Designing a small helical binder for a Pseudomonas kinase

How can a small protein grip a largely helical surface where charged side chains lie beside greasy ones? Covering hydrocarbon releases water favorably, but covering a charge is costly unless a partner replaces that water. This site on a Pseudomonas kinase poses both problems at once.

Target sequence: MTTTKKLIVLLSGPIAVGKTSLREKLISDFDFHTIQSSTYLKDLATTRKIDATRHNLQELGDSLDRESNFRWIVDNVALPLISSNPSYSRWIIDAVRKPEQVEHFRDAFGDSVLHVHLTSTEEILESRYNARKKSEDSSDRNIPYNEVTSHPNEQCSRSLITLANIVIDTSKLSPLEAANHICKRLKINTIN

Starting binder: QREEIRRYARFAKKRYRRQRRRGDGVDLDEEAEEFLARAKEVFGKNSKESDDDLKREFYEILQE

In silico complex, binder last:
């Protein structure tokens, strides 16, 4: 009988850095499972009779941060989900944006946590951001890149680089190369 | 802002102490240089303090 070690990757980085591509690669090729706070927020908004607009969900998340001392993602989302899926050993979340949230994951899961921060050049980030605004799946206003990057939430997310276990430059590594790098650190077999 | 750098330094201190308790042979000077480089990248455009001043404060926080 082997005891399956739980692994939890915390993924942070600036907008348009490639978090989605990397997360999807880890899910598809390395049997990772995602921890998502959005379903929890939408369900809570329904219970509180709040319209699930982007603005309201952000405010709800900020309120939960204050009410729970930043613990709600760990306590109400991650722990229940992991407990309900005891056969899943590899987890990823890219919704952490505050240093207290990173710390609470480390308090709850100890050495099972690897914090990965993605970086790239501002030129590449702006180019990717502008290309993605043409995507059909957004009702958002066309917010200029310099306005998005000056927002406090984006600045807080960028500051998590100071706490990360590893930093991966997505201008130098493809999604597969980044996933292999992470998996090598986690002692998971890599793929060529 | 200097106040934000110190806040993040306290979180980095917790990470360093966890590594030390695990027996990972972590070099304090290397950790301090790494934190300082990352902090300058995200905070440094508005910082007037010298690298030596920030490094000294980081060591003070770590020794608390």
């Amino acid at each position: 009988m082997t005891t399956t070690k739980k692994l939890i990757v915390l993924l942070s980085g600036p907008i348009a850095v490639g978090k989605t591509s990397l997360r999807e690669k880890l899910i598809s090729d390395f049997d990772f499972h995602t921890i998502q706070s959005s379903t929890y927020l939408k369900d809570l908004a329904t219970t509180r009779k709040i319209d699930a607009t982007r603005h309201n969900l952000q405010e709800l998340g900020d309120s939960l941060d204050r009410e729970s001392n930043f613990r709600w993602i760990v306590d109400n989302v991650a722990l229940p989900l992991i407990s309900s899926n005891p056969s899943y050993s590899r987890w990823i979340i890219d919704a952490v944006r505050k240093p207290e949230q990173v710390e609470h994951f480390r308090d709850a899961f100890g050495d099972s946590v690897l914090h990965v921060h993605l970086t790239s050049t501002e030129e590449i980030l702006e180019s990717r951001y502008n290309a993605r605004k043409k995507s059909e799946d957004s009702s958002d206003r066309n917010i200029p890149y310099n306005e998005v990057t000056s927002h406090p939430n984006e600045q807080c997310s960028r500051s998590l680089i100071t706490l990360a276990n590893i930093v991966i430059d997505t201008s130098k590594l493809s999604p597969l190369e980044a996933a292999n790098h992470i998996c090598k650190r986690l002692k998971i077999n890599t793929i060529n | 802002q200097r106040e934000e750098i110190r806040r993040y330094a306290r979180f980095a201190k917790k990470r360093y102490r966890r590594q030390r308790r695990r027996g990972d042979g972590v070099d304090l000077d290397e950790e301090a240089e790494e934190f300082l480089a990352r902090a300058k990248e995200v905070f440094g455009k508005n910082s007037k303090e010298s690298d030596d001043d920030l490094k000294r404060e980081f060591y003070e926080i770590l020794q608390e």

All structures and binding outcomes here are computational estimates, and none has been measured. Residues numbered 99 and above belong to the target, and lower numbers to the binder. Each variant is made from, and compared with, the best design so far, the incumbent.

1. Problem: What follows from Arg7 to Tyr, Tyr8 to Leu and Ala12 to Arg, in the binder's first helix?

Solution: The predicted effect is positive, and this variant becomes the incumbent. Tyr7 replaces a salt bridge to target Glu100 with a hydrogen bond and packing. Leu8 keeps Pro99 and Leu163 but releases Ser159. Arg12 reaches the Thr162 backbone, which alanine only grazed. No substitution can claim sole credit.

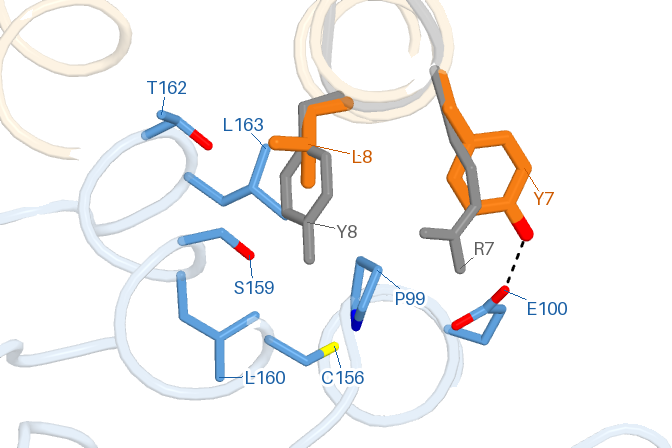
Tyr8 to Leu and Arg7 to Tyr near Pro99, Glu100 and Leu163, with old side chains gray, new ones orange and target residues blue. Throughout, dashed lines are the polar contacts of just the one model drawn; the description keeps to bonds found in a majority of the models.

2. Problem: How do Arg15 to His and, in the second helix, Phe35 to Tyr fare?

Solution: The variant underperforms badly in silico. His15 rests against target Arg106, easing a like-charge encounter but surrendering backbone hydrogen bonds to Leu163 and Ala164, perhaps without adequate compensation. Tyr35 keeps the contact with Thr162.

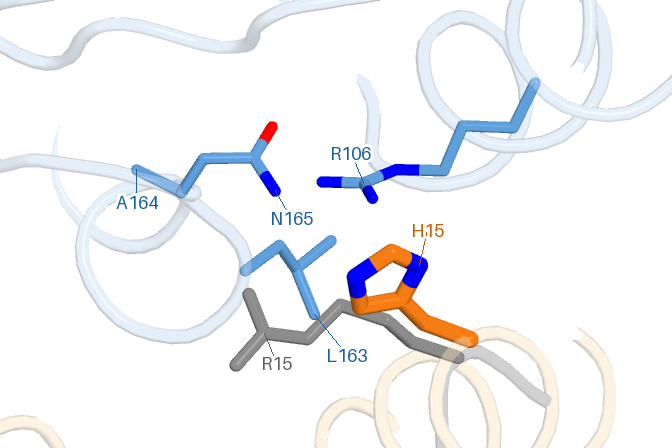
Arg15 to His beside Arg106, Leu163 and Ala164.

3. Problem: What about Phe11 to Asn with Arg38 to Gln?

Solution: A much weaker binder is expected, with no reliable placement. Phe11 covered target Pro99, Glu100, Glu103 and Leu163, while Arg38 hydrogen-bonded to the Ile161 and Ala164 backbone. Shorter amides probably cannot supply that coverage and reach.

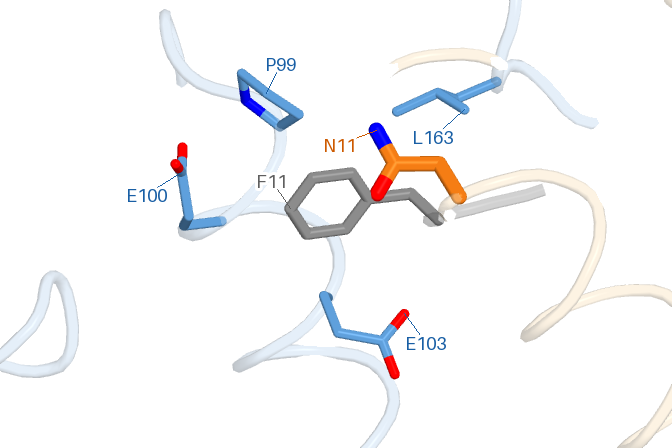
Phe11 to Asn, overlaid on the earlier pose, near Pro99 and Leu163.

4. Problem: Suppose Arg18 goes to Glu and Phe43 to Met?

Solution: The predicted effect is strongly negative, and docking is uncertain. Arg18 formed salt bridges with target Glu103 and Asp107, which glutamate would likely repel. Phe43 only brushed Ser159, making charge reversal the likelier cause.

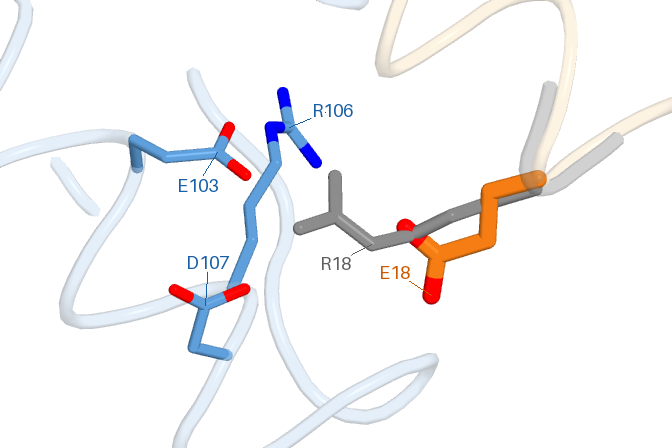
Arg18 to Glu, overlaid on the earlier pose, near Glu103 and Asp107.

5. Problem: Where do Tyr7 to Lys, Arg18 to Ala and Ala39 to Val lead?

Solution: This variant underperforms in silico. Lys7 pairs with target Glu100 and Lys14 picks up Asp107, but these apparently cannot repay the loss of Arg18's salt bridges and Tyr7's packing. Val39, like alanine, hardly meets Thr162.

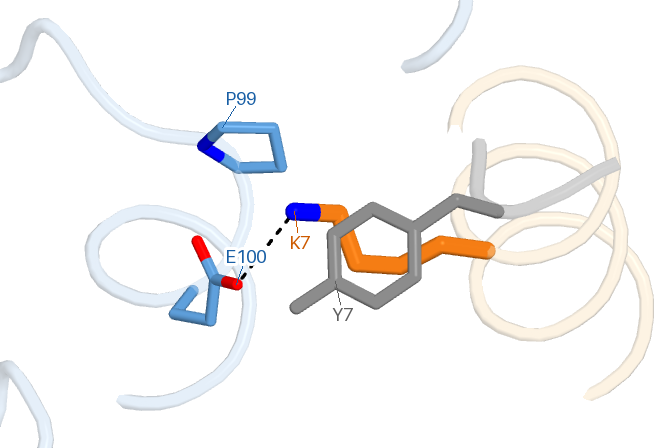
Tyr7 to Lys beside Pro99 and Glu100.

6. Problem: What happens with Phe11 to Glu and Arg22 to Met?

Solution: Expect a far weaker binder, without a dependable modelled position. Glu11 would put an acid beside target Glu100 and Glu103, and neutral Met22 cannot keep arginine's salt bridge to Asp111. Either could hurt.

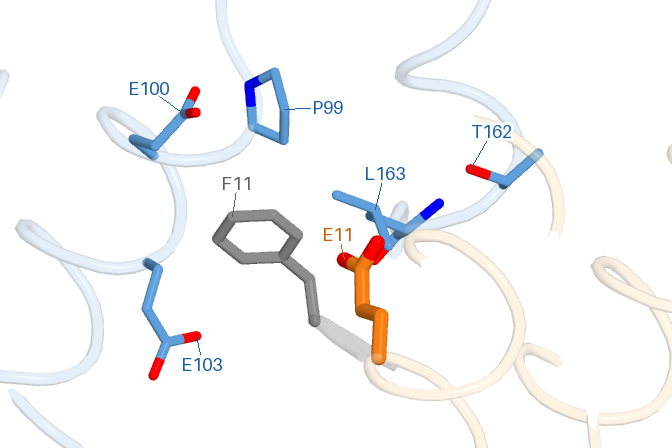
Phe11 to Glu, overlaid on the earlier pose, near Glu100 and Glu103.

7. Problem: How do Phe11 to Tyr, Arg15 to Met and Val42 to Ile compare?

Solution: They underperform severely in silico, leaving the arrangement unresolved. Tyr11 adds a hydroxyl to the ring that met Pro99 and Leu163, Met15 cannot donate arginine's hydrogen bonds, and Ile42 adds bulk by Ser159. The culprit remains unclear.

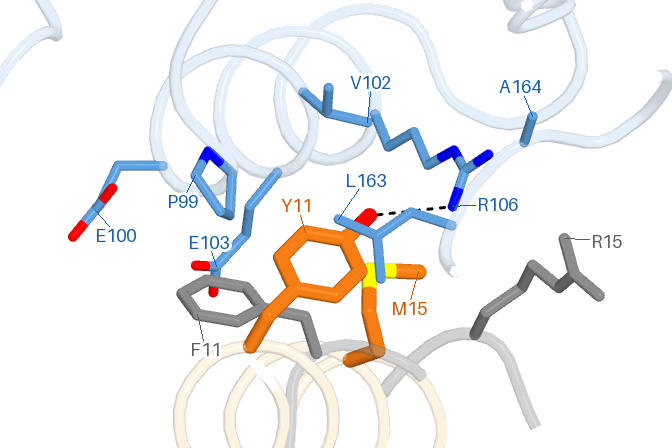
Phe11 to Tyr and Arg15 to Met near Pro99, Arg106 and Leu163.

8. Problem: What do Leu8 to Phe and Lys14 to Glu bring?

Solution: The predicted effect is negative. Phe8 adds contacts with target Ser159 and Leu160, but Glu14 withdraws from Glu103, against which lysine lay. Repulsion between the acids may outweigh the extra packing.

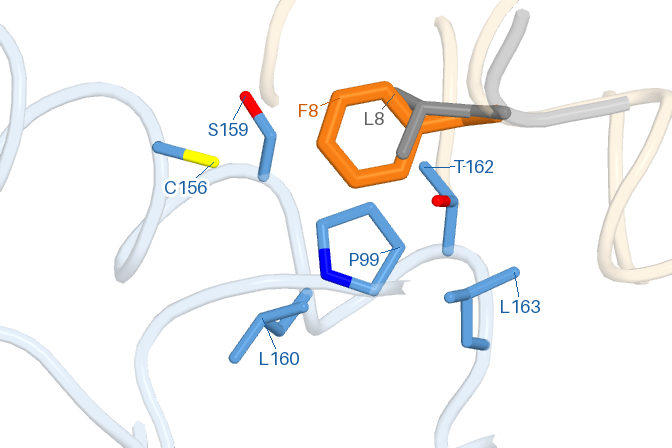
Leu8 to Phe near Pro99, Ser159, Leu160 and Leu163.

9. Problem: What comes of Phe11 to Met with Glu41 to Asn?

Solution: The variant is expected to be a much weaker binder. Met11 retains Pro99, Glu103 and Leu163 but loses Glu100, and Arg18's bridge to Glu103 disappears. Position 41 stays marginal beside Ile161. A flexible chain may be a poor substitute for a flat ring.

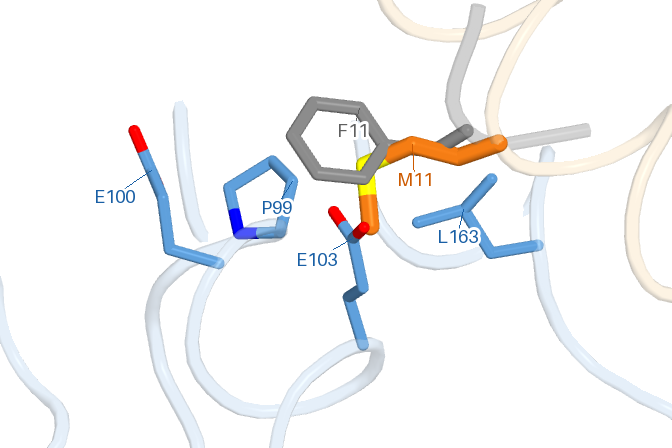
Phe11 to Met near Pro99, Glu100, Glu103 and Leu163.

10. Problem: What about Val42 to Ala, with Leu54 to Ile in the third helix?

Solution: This pair outperforms in silico and becomes the incumbent. Ala42 only skims target Ser159, where valine packed, and position 54 makes no lasting contact before or after. Tyr7 gains Pro99, Leu8 shifts from Pro99 to Ser159, and Arg15 loses both its like-charge encounter with Arg106 and its Leu163 hydrogen bond. Less bulk may let the binder settle differently.

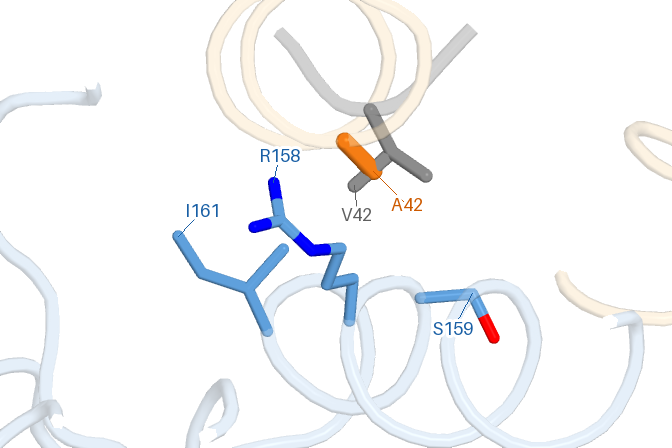
Val42 to Ala near Arg158, Ser159 and Ile161.

11. Problem: How do Phe11 to Val and Arg18 to Asp perform?

Solution: The predicted effect is sharply negative. Val11 keeps Glu103 and Leu163 but no longer reaches Pro99 or Glu100. Asp18 forfeits the Glu103 salt bridge and sits near the like charge of Asp111. Both coverage and charge matching appear to suffer.

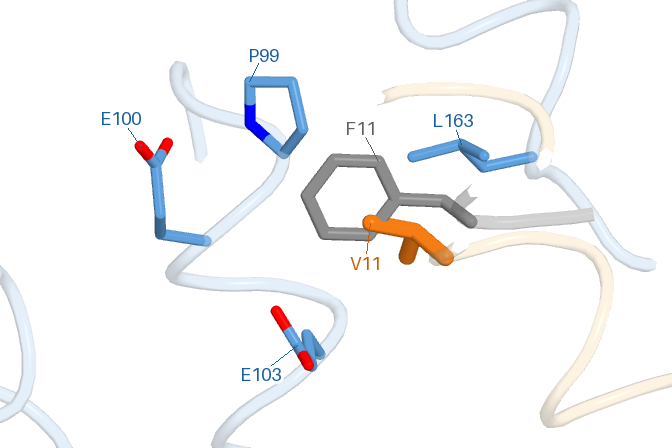
Phe11 to Val near Pro99, Glu100, Glu103 and Leu163.

12. Problem: What follows from Arg15 to Leu and, in a binder loop, Ser47 to Leu?

Solution: A stronger binder is expected, and it takes over as incumbent. Leu15 gives up a hydrogen bond to target Ala164 and nestles against Arg106 and Leu163, plausibly covering their hydrocarbon without adding charge. Arg12 now bonds to the Ala164 backbone, and Arg18 to that of Arg106. Position 47 stays off the interface.

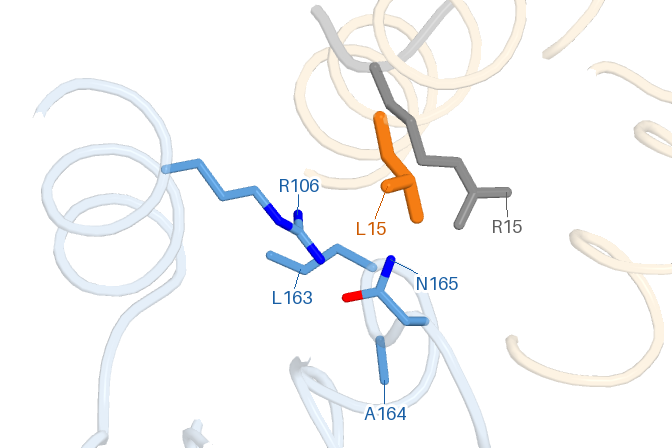
Arg15 to Leu beside Arg106, Leu163 and Ala164.

13. Problem: What do Leu15 to Ile and Arg18 to Gln do?

Solution: In silico, they underperform by a wide margin. Ile15 preserves leucine's partners, whereas Gln18 loses arginine's hold on Glu103, Arg106 and Asp107. That points toward position 18, although isoleucine's different branching could contribute.

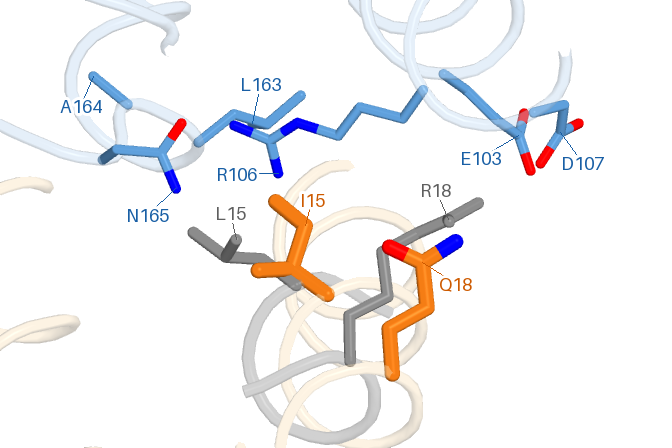
Leu15 to Ile and Arg18 to Gln near Glu103, Arg106, Asp107 and Leu163.

14. Problem: What if Tyr7 goes to Thr and Leu8 to Ile?

Solution: Predicted binding is much weaker. Thr7 lets go of Pro99 and Glu100, and Ile8 keeps Thr162 but loses Ser159. Leu15 and Phe35 shed contacts too. Both newcomers branch close to the backbone, which may limit reach and strain the helix.

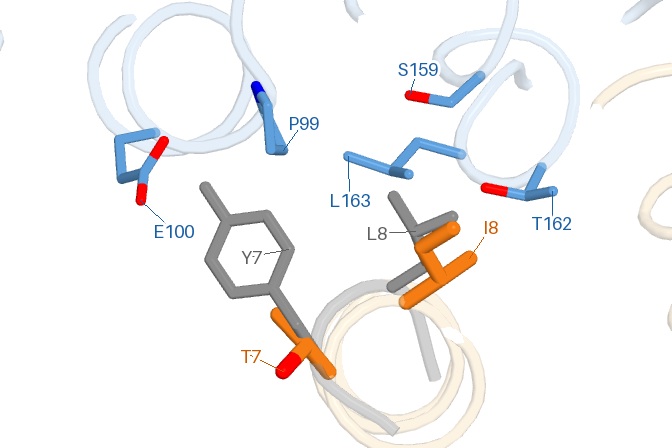
Leu8 to Ile and Tyr7 to Thr near Pro99, Glu100, Ser159 and Thr162.

15. Problem: Where do Phe11 to Ser and Ala42 to Met leave the design?

Solution: The predicted effect is heavily negative. Ser11 retains only Leu163, and Tyr7 loses its Pro99 contact and Glu100 hydrogen bond. Met42 presses against Ser159, but this evidently cannot offset the missing ring, and its bulk may itself be unwelcome.

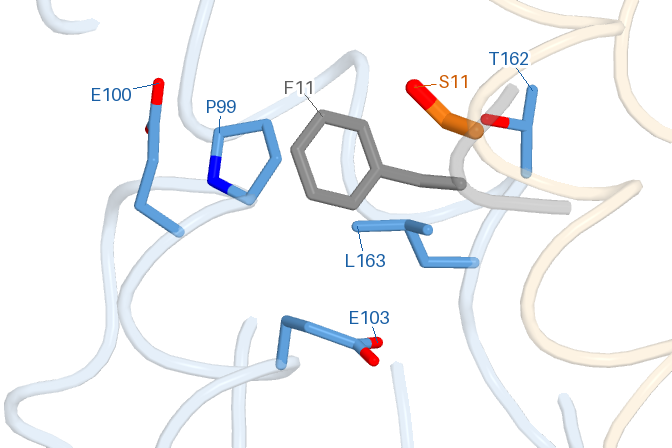
Phe11 to Ser near Pro99, Glu100, Glu103 and Leu163.

16. Problem: How do Phe11 to Trp, Gln19 to Leu and Arg38 to His fare?

Solution: The variant underperforms in silico. Trp11 keeps all of phenylalanine's partners, while Leu19 loses a faint touch on Asn165. His38 holds the Ile161 hydrogen bond and gains Val167 but misses Ala164. Leu15 also loses Leu163, and Arg22 its Asp111 bridge, so the cost may be shared.

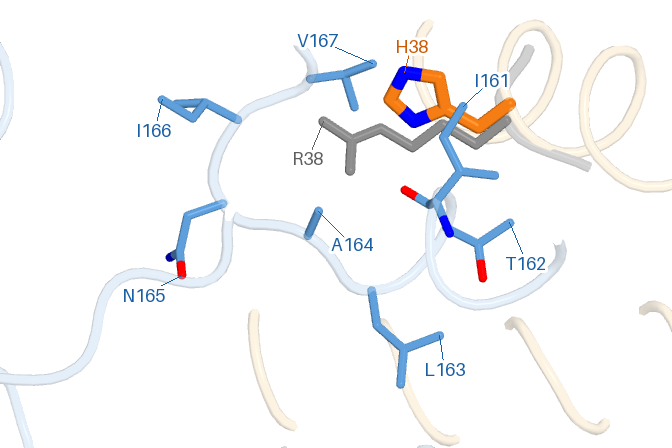
Arg38 to His near Ile161, Ala164 and Val167.

Variant 12 is the overall best, carrying the substitutions from variants 1, 10 and 12. It has a confidently modelled interface and is expected to be a far stronger binder than the start.

Final binder: QREEIRYLARFRKKLYRRQRRRGDGVDLDEEAEEFLARAKEAFGKNLKESDDDIKREFYEILQE

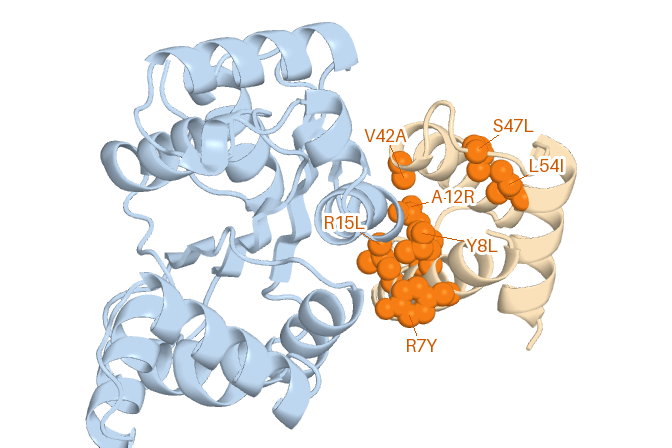
The final complex, target pale blue and binder pale orange, with side chains that differ from the start as orange spheres.

What does this target want? Although no substitution is tested alone, the predictions favor phenylalanine at binder position 11, spanning target Pro99, Glu100, Glu103 and Leu163. Around it they favor Tyr7 for packing and hydrogen bonding at Glu100, Leu8 against Ser159 and Thr162, and Leu15 against Arg106 and Leu163.

They also favor long, positive side chains: Arg18 for Glu103 and Asp107, Arg22 for Asp111, Lys14 beside Glu103, and Arg12 and Arg38 for the backbone from Ile161 to Ala164. On the second helix, Phe35 covers Thr162, Glu41 hydrogen-bonds to Thr119, and a small residue appears to suit position 42.

The predictions disfavor acids at 11, 14 or 18, smaller or more polar replacements for Phe11, and shorter side chains in place of Tyr7, Arg18 or Arg38.